The target was a DUF7674 domain-containing protein from Sphingobacteriaceae, and the sequence used may be just one domain of it. The site was a mostly helical surface with a few loop residues, mixing hydrophobic and charged side chains.

Target sequence: METKVIKTIREWLPQVIHEQICDDYTALQSLAGYFLQHIHGDEDQQAMAIEAAQIVNILYLNGKLHDKNAIENEFLSIIANEETPKSLKKHLAFFPKELRQVYLKTIIEN

The binder, and the subject of every mutation, was a nanobody, numbered sequentially rather than by an antibody scheme.

Starting sequence: QVQLVESGGGLVQAGGSLRLSCAASGFTFPTYFTYWYRQAPGKEREWVAAIISSSGKTEYADSVKGRFTISRDNAKNTVYLQMNSLKPEDTAVYYCYVTSLGDYWGQGTQVTVSA

Backbone model:
């Protein structure tokens, strides 16, 4: 049984959804790992990180409160925990405007 | 320099169709997303549809699924929003938004759907 979050990630980035992923939390954690893996690479890898951030933005825009909380806790918080002063400016540039505001709030509250 | 030129807005009766265009130039990054947003008078801006340049994958807001189709002509660097079965509640200024390493907005094009 697939949730909307898992279905969307599978459709857009199937490589992120491994066989054992069966809930939104682990799917979003996997997507955060994918973002972090690619964000510091070459232009093609950065495009992969941008795609992950855009998928999350679309899920956030369409999501109910539960979906928004899951994204904040399982995607944005994971990325925020890996931030340094040097990486923050780059990561912000890769986030769409709406998600960027949510991310900045997440960093402040960490 | 990135430029976004929107066109295709206008006045249409309920049940009718319009096609919006967003012509983009100046992008050299291999992947970017084009979003359509809209804003009705006195309401917050809302997302309508998105398309990714590299794969052509699309997603829609629930309010427009089955009526609107976003598409792309890569040769012309142009994204389209085909709007069918238009309703008065679709009346808004429609904005093209392109993002990659930066945020780029068009000027907007008015769509008015009369009862």
């Amino acid at each position: 049984m697939e949730t909307k979050v898992i279905k969307t990630i599978r459709e857009w980035l199937p490589q992120v959804i491994h066989e054992q992923i069966c809930d939104d939390y682990t799917a979003l954690q996997s997507l955060a790992g994918y973002f972090l893996q690619h964000i510091h690479g070459d232009e093609d890898q950065q495009a992969m990180a941008i795609e992950a951030a855009q998928i999350v933005n679309i899920l956030y825009l369409n999501g109910k409160l539960h979906d928004k909380n899951a994204i904040e806790n399982e995607f944005l918080s994971i990325i925020a925990n890996e931030e340094t002063p040097k990486s923050l400016k780059k990561h912000l540039a890769f986030f769409p405007k709406e998600l960027r505001q949510v991310y900045l709030k997440t960093i402040i509250e960490n | 320099q990135v430029q976004l030129v929107e066109s295709g807005g206008g006045l249409v009766q309920a049940g009718g169709s319009l096609r919006l265009s967003c012509a983009a130039s100046g992008f050299t990054f291999p992947t970017y997303f084009t979003y359509w947003y809209r804003q009705a008078p006195g309401k917050e801006r809302e997302w309508v549809a998105a398309i990714i340049s590299s794969s052509g994958k699309t997603e829609y807001a629930d309010s427009v699924k089955g009526r609107f189709t976003i598409s792309r002509d890569n040769a012309k660097n142009t994204v389209y929003l085909q709007m069918n079965s238009l309703k008065p509640e679709d009346t808004a200024v429609y904005y093209c938004y392109v993002t990659s390493l930066g945020d780029y907005w068009g000027q907007g094009t008015q769509v008015t759907v009369s009862a």

Every structure and outcome here was computed, and none was measured.

At the start, the nanobody's CDR1, CDR2 and framework covered the target's Trp12, Gln54 and Ile58, while CDR3 reached the target's stretch from Phe94 to Arg100.

## Mutant 1

Predicted affinity for the F33L, I52V, Y97L mutant went down sharply. Phe33 in CDR1 and Ile52 in CDR2 had both rested against the target's Trp12 and Glu51, and both became smaller. In CDR3, leucine lacked the hydroxyl that let Tyr97 bond to the backbone of target Lys97. No reliable pose emerged, so the new contacts were unknown.

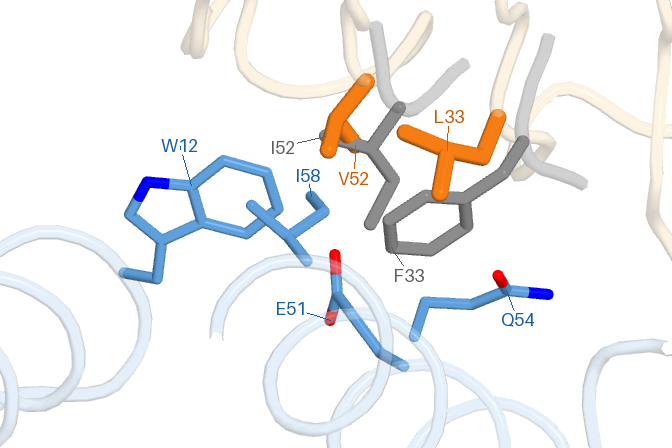
F33L and I52V near target Trp12, Glu51, Gln54 and Ile58, with old side chains gray, new ones orange and target residues blue. Each close-up shows one of several predicted models, with close polar atoms joined by dashes; some don't hold up in repeat predictions, and the text doesn't count them.

## Mutant 2

T31G, Y35F, I52L and G102Y: a much worse binder in the prediction. Tyr35 in CDR1 had hydrogen-bonded to the target's Gln54 and Asn57, which a phenylalanine side chain cannot do. That was one plausible cost, but the mutant also reshaped position 52 and altered two marginal contacts, and its placement was uncertain.

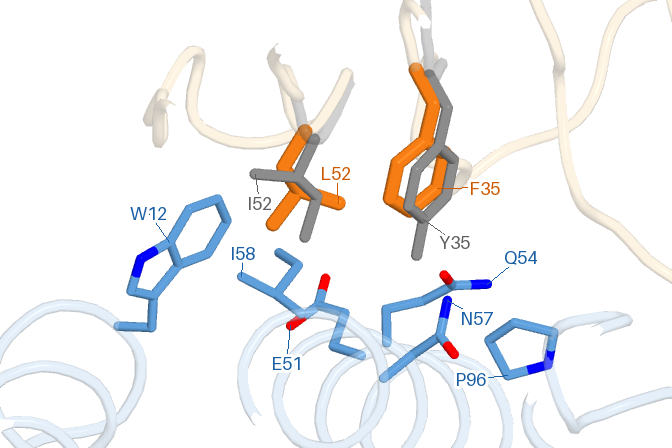
Y35F and I52L near target Trp12, Gln54, Asn57 and Ile58.

## Mutant 3

It seemed from the model that the K57Q mutant bound about as strongly as the starting design, which was retained. In CDR2, Lys57 had bonded to the backbone of target Glu11. Glutamine also bonded to Glu11 and stayed against target Trp12, suggesting that the positive charge was dispensable. Elsewhere, binder Thr99 gained contacts with target Gln54 and Pro96, while binder Phe29 lost some packing.

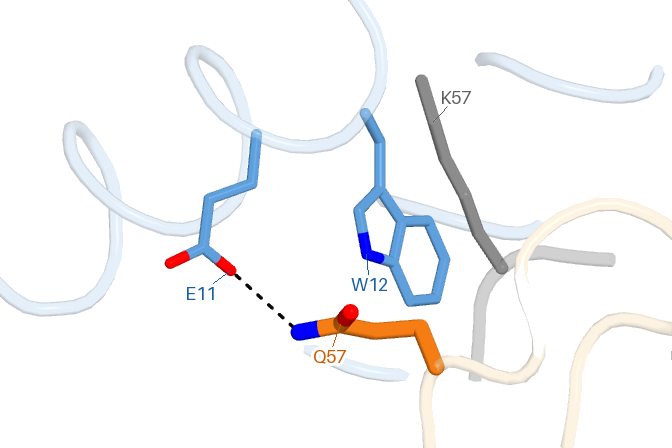
K57Q beside target Glu11 and Trp12.

## Mutant 4

With T31D, F33K, Y35L and A50L, predicted affinity fell a long way. Lysine put a charge where Phe33 had covered the target's Trp12 and Ile58, leucine removed Tyr35's hydrogen-bonding group, and the small Ala50 grew beside target Ile58. Any of these might have disrupted the fit, but there was no dependable pose to inspect.

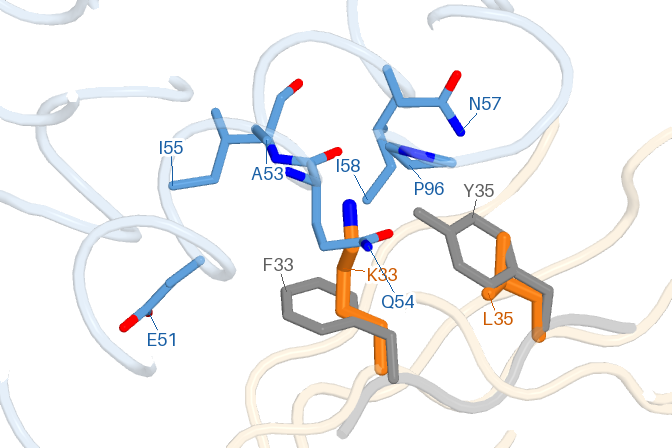
F33K and Y35L, laid onto the earlier design's pose, near target Glu51, Gln54, Asn57 and Ile58.

## Mutant 5

P30T, F33Y and Y35W: a far weaker predicted binder. Positions 33 and 35 stayed aromatic but grew, while CDR1 lost a rigid proline that had only grazed target Ala47. The complex could not be modelled with confidence. Keeping rings over target Gln54 and Ile58 was evidently not enough in this combination.

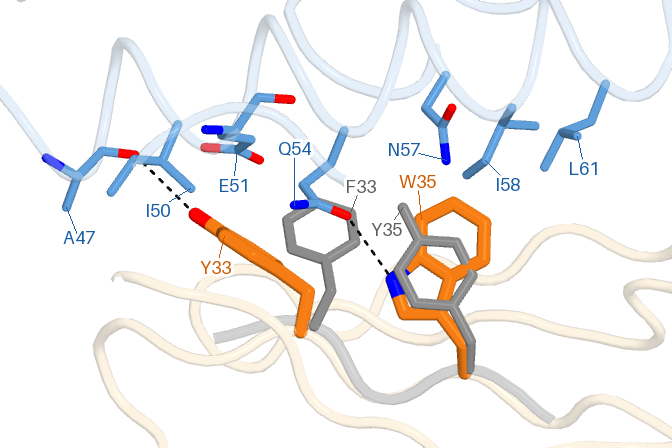
Y35W and F33Y near target Glu51, Gln54, Asn57 and Ile58.

## Mutant 6

The F29S mutant appeared, in the prediction, to bind less strongly than the best design so far. Phe29 in CDR1 had lain against the target's Glu43, Ala47 and Ile50, a surface that serine is too small to cover. The pose became uncertain, suggesting that this design relied on that packing.

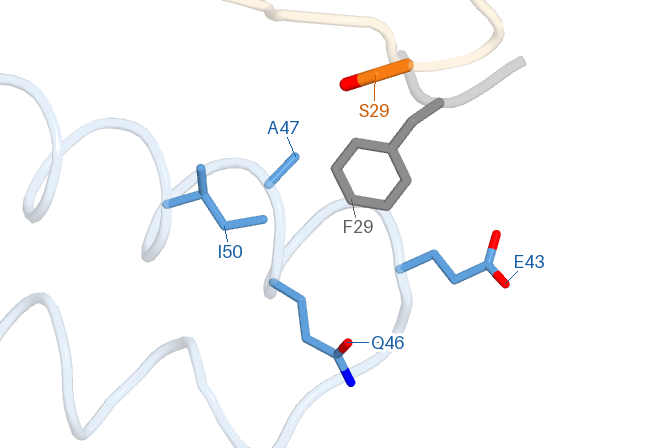
F29S near target Glu43, Gln46, Ala47 and Ile50.

## Mutant 7

Predicted affinity for the F33W, A50G, T58I mutant dropped steeply. Tryptophan added bulk at position 33, glycine removed the methyl group that had touched target Ile58, and isoleucine replaced a threonine that had brushed target Trp12. With no trustworthy pose, crowding and lost packing both remained possible causes.

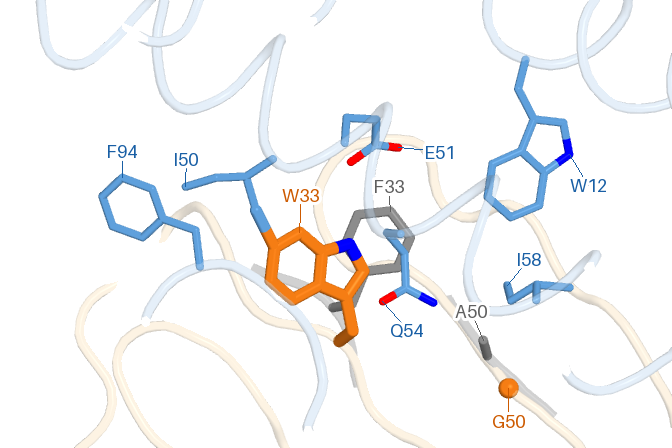
F33W and A50G near target Trp12, Glu51, Gln54 and Ile58.

## Mutant 8

I52S: a better binder by prediction, and the new best design so far. Ile52 had pressed against the target's Trp12 and Glu51, whereas serine hardly reached them. Binder Lys57 lost its bond to target Glu11, while binder Thr99 gained a backbone hydrogen bond to target Gln54 and packing against Pro96.

Those Thr99 contacts had also appeared with K57Q without any benefit, so they were not a full explanation. Perhaps a small polar residue sat more comfortably beside the target's charged Glu51.

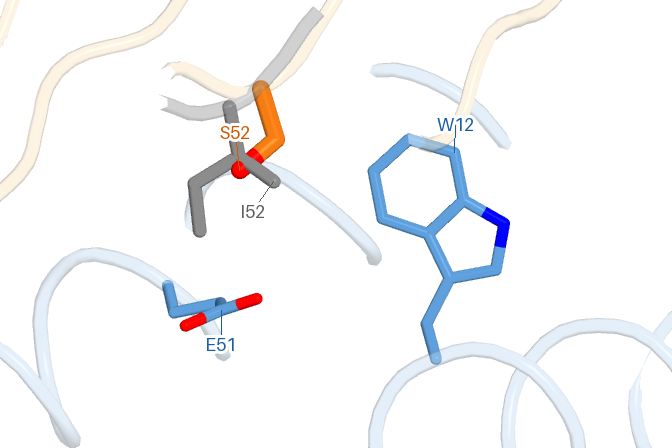
I52S beside target Trp12 and Glu51.

## Mutant 9

Built on I52S, the Y35L, S54R, K57Y, D103W mutant was predicted to bind far less strongly than the best design so far. It removed the side chains behind two polar anchors: Tyr35's bonds to target Gln54 and Asn57, and the salt bridge from Asp103 in CDR3 to target Arg100. No convincing pose formed, leaving the two CDR2 mutations impossible to judge.

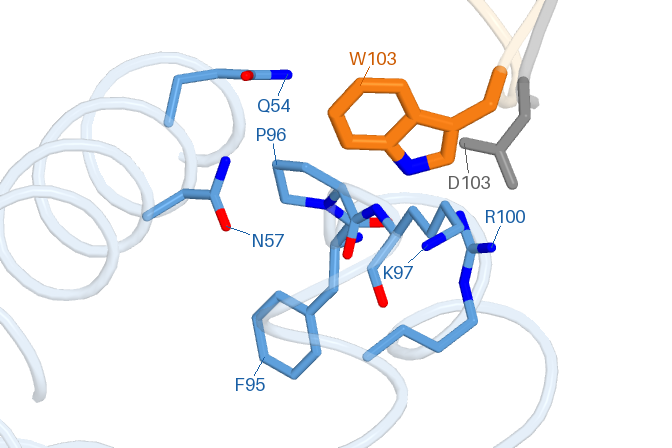
D103W, laid onto the earlier design's pose, near target Pro96, Lys97 and Arg100.

## Mutant 10

Predicted affinity for the F29S, F33I, S54R, K57Q mutant went up, and all four mutations were carried forward. In CDR2, Ser54 had scarcely reached target Glu51, but the long, positive arginine formed a salt bridge with it. Ile33 kept phenylalanine's packing on target Trp12, Gln54 and Ile58 while giving up Glu51. Ser29 traded packing for a hydrogen bond to target Glu43, and Gln57 stayed against target Glu11 and Trp12.

Meanwhile, binder Tyr32 settled against the target's Ala47 and Glu51. That may have helped make up for F29S, which had been harmful alone, but no single mutation could be credited.

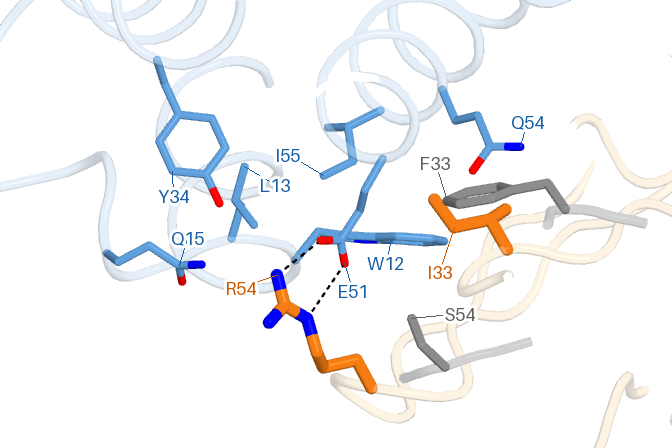
F33I and S54R near target Trp12, Glu51, Gln54 and Ile55.

## Mutant 11

I33S, T58E and S100L: a much poorer predicted binder. Serine stripped away most of the hydrophobic side chain that had covered target Trp12 and Ile58. The other mutations put a charge near target Trp12 and extra bulk near target Ile50. Lost packing was a reasonable suspect, though the pose was too uncertain to check.

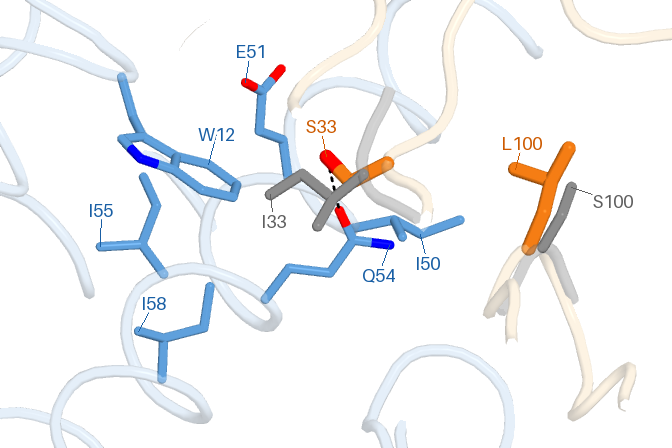
I33S and S100L near target Trp12, Ile50, Gln54 and Ile58.

## Mutant 12

The model suggested that the T31I mutant bound less strongly than the best design so far. Neither side chain at this CDR1 position made a steady target contact. Binder Arg54 gained packing on target Glu51, but binder Pro30 left target Ala47 and binder Ser55 left target Trp12, so the cost may have come from shifted loops.

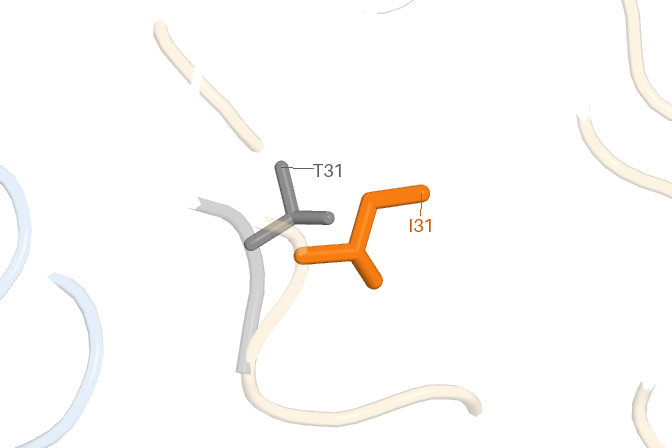
T31I, with no target residue close enough to be drawn.

## Mutant 13

Predicted affinity for the T34M mutant went down. Neither threonine nor methionine at this CDR1 position touched the target consistently, and the contacts did not explain the decline.

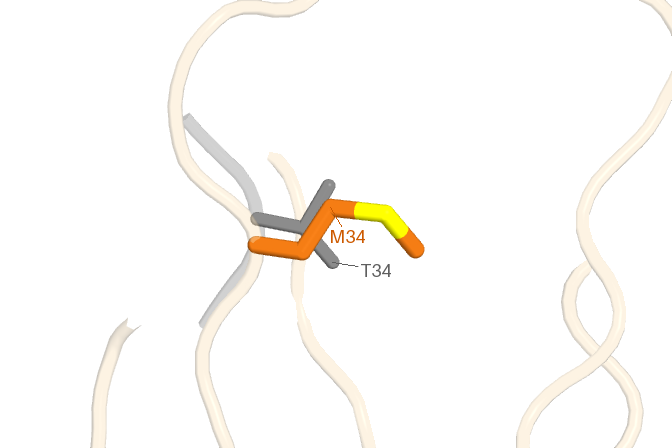
T34M, with no target residue near enough to show.

## Mutant 14

Y32W, Y35F, S52F and S55A: a far worse binder, as modelled. Tyr35 lost the hydroxyl suited to target Gln54 and Asn57, and a large ring replaced Ser52, which by then lay against target Trp12. The side chains of binder Tyr32 and Ser55, both in contact with the target, changed too. No reliable pose remained to separate these effects.

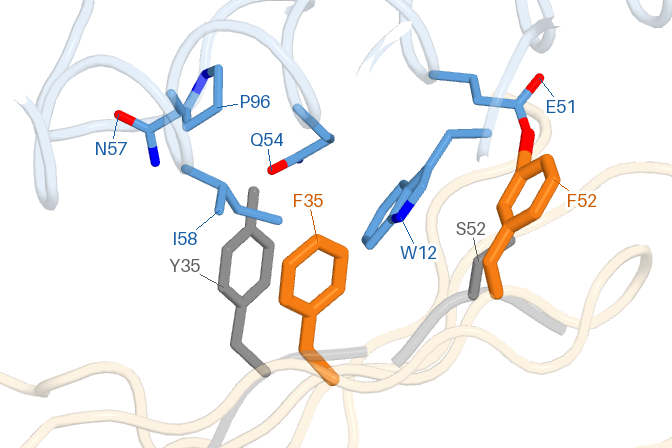
Y35F and S52F near target Trp12, Glu51, Gln54 and Asn57.

## Mutant 15

It seemed from the prediction that the Y97E mutant bound far less strongly than the best design so far. Binder Tyr97 had hydrogen-bonded to the backbone of target Lys97. Glutamate lost that bond and brought a negative charge close to target Glu98, probably adding repulsion. Binder Pro30, Tyr32 and Ile33 also lost packing, across in CDR1.

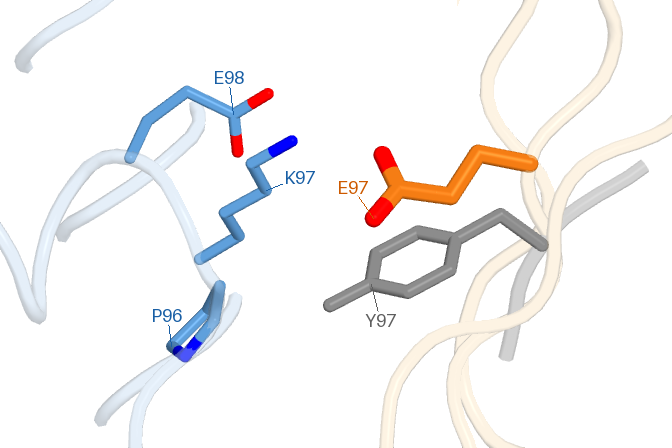
Y97E near target Pro96, Lys97 and Glu98.

## Mutant 16

Predicted affinity for the S53A mutant fell sharply, although neither residue at this CDR2 position had a steady target contact. Binder Ile33 gained a backbone bond to target Gln54, but binder Pro30 and Tyr32 came away from target Ala47, and Tyr32 from Glu51 too. The serine hydroxyl may have helped hold the neighboring loops in shape.

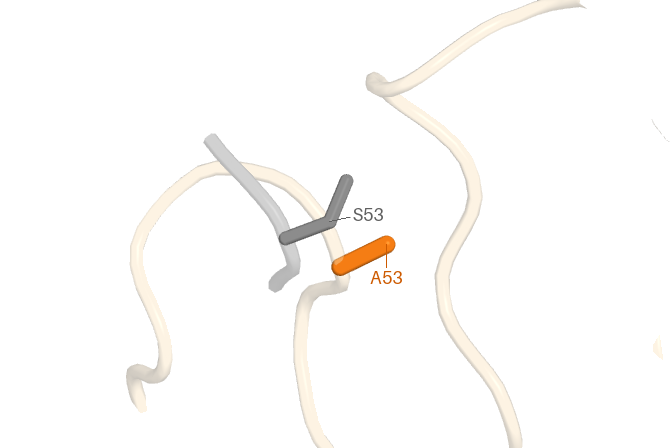
S53A, with no target residue close enough to appear.

## Mutant 17

T58Y, E59D, G102M and D103L: a much weaker binder in the model. Glu59 in CDR2 had touched target Trp12 and Ile58 and bonded to Asn62, and aspartate shortened its reach. In CDR3, Gly102 had made a backbone-to-backbone bond with target Ala93, which a new side chain might hinder, and leucine could not replace Asp103's salt bridge to target Arg100. The pose was unresolved, so these remained possibilities.

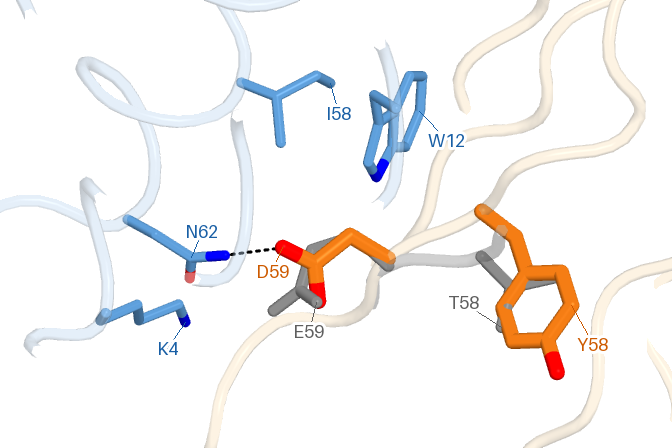
E59D and T58Y near target Lys4, Trp12, Ile58 and Asn62.

## Mutant 18

The T31I, T34M, T99N mutant was predicted to bind more strongly than the best design so far, and replaced it. In CDR3, Thr99 had packed against target Gln54 and Pro96. Asparagine kept the Pro96 contact, bonded through its backbone to Gln54, and hydrogen-bonded to the backbone of target Ala93 and Phe95. An amide is well suited to such exposed main-chain groups.

Binder Ile31 and Met34 still made no steady target contact, and Ile33 lost its contact with target Ile58. Since T31I and T34M had each hurt alone, the new bonds offered a plausible explanation, but T99N was never tested by itself.

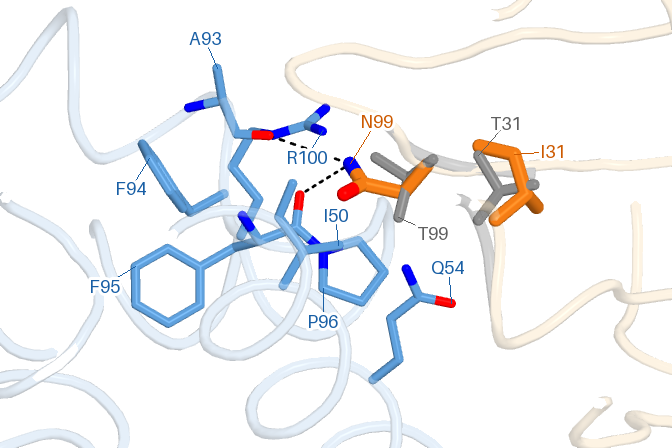
T99N and T31I, with target Gln54, Ala93, Phe95 and Pro96.

## The resulting design

Mutant 18 was the overall best, with a confidently modelled interface and far better predicted binding than the start. It carried F29S, T31I, F33I, T34M, I52S, S54R, K57Q and T99N.

Final sequence: QVQLVESGGGLVQAGGSLRLSCAASGFTSPIYIMYWYRQAPGKEREWVAAISSRSGQTEYADSVKGRFTISRDNAKNTVYLQMNSLKPEDTAVYYCYVNSLGDYWGQGTQVTVSA

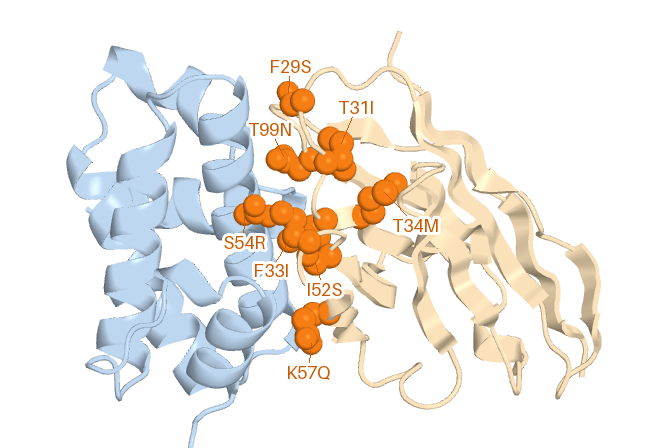
The whole final complex, with the target pale blue, the binder pale orange and side chains that differ from the start as orange spheres.

## What this target wanted

Around the target's Trp12, Gln54 and Ile58, the predictions favored moderate hydrophobic packing from binder Ile33 and Ala50, a small serine at 52, and Tyr35 bonding to target Asn57. Every mutant that replaced Tyr35 fared far worse, though each carried other mutations too.

Around that center, the favored design matched charges: binder Arg54 with target Glu51, Glu59 with target Lys4, and Asp103 with target Arg100. Its framework supplied Tyr37 to bond with target Glu98 and Trp47 to cover target Leu61 and Asn62. Its CDR3 gripped the target's backbone from Ala93 to Lys97 through Tyr97, Asn99 and Gly102.

The predictions argued against an acidic residue at binder position 97, against removing the Ser53 hydroxyl, and against changing several anchors at once. They also showed that context mattered, since F29S, T31I and T34M each lowered predicted affinity alone, yet all belonged to the best design.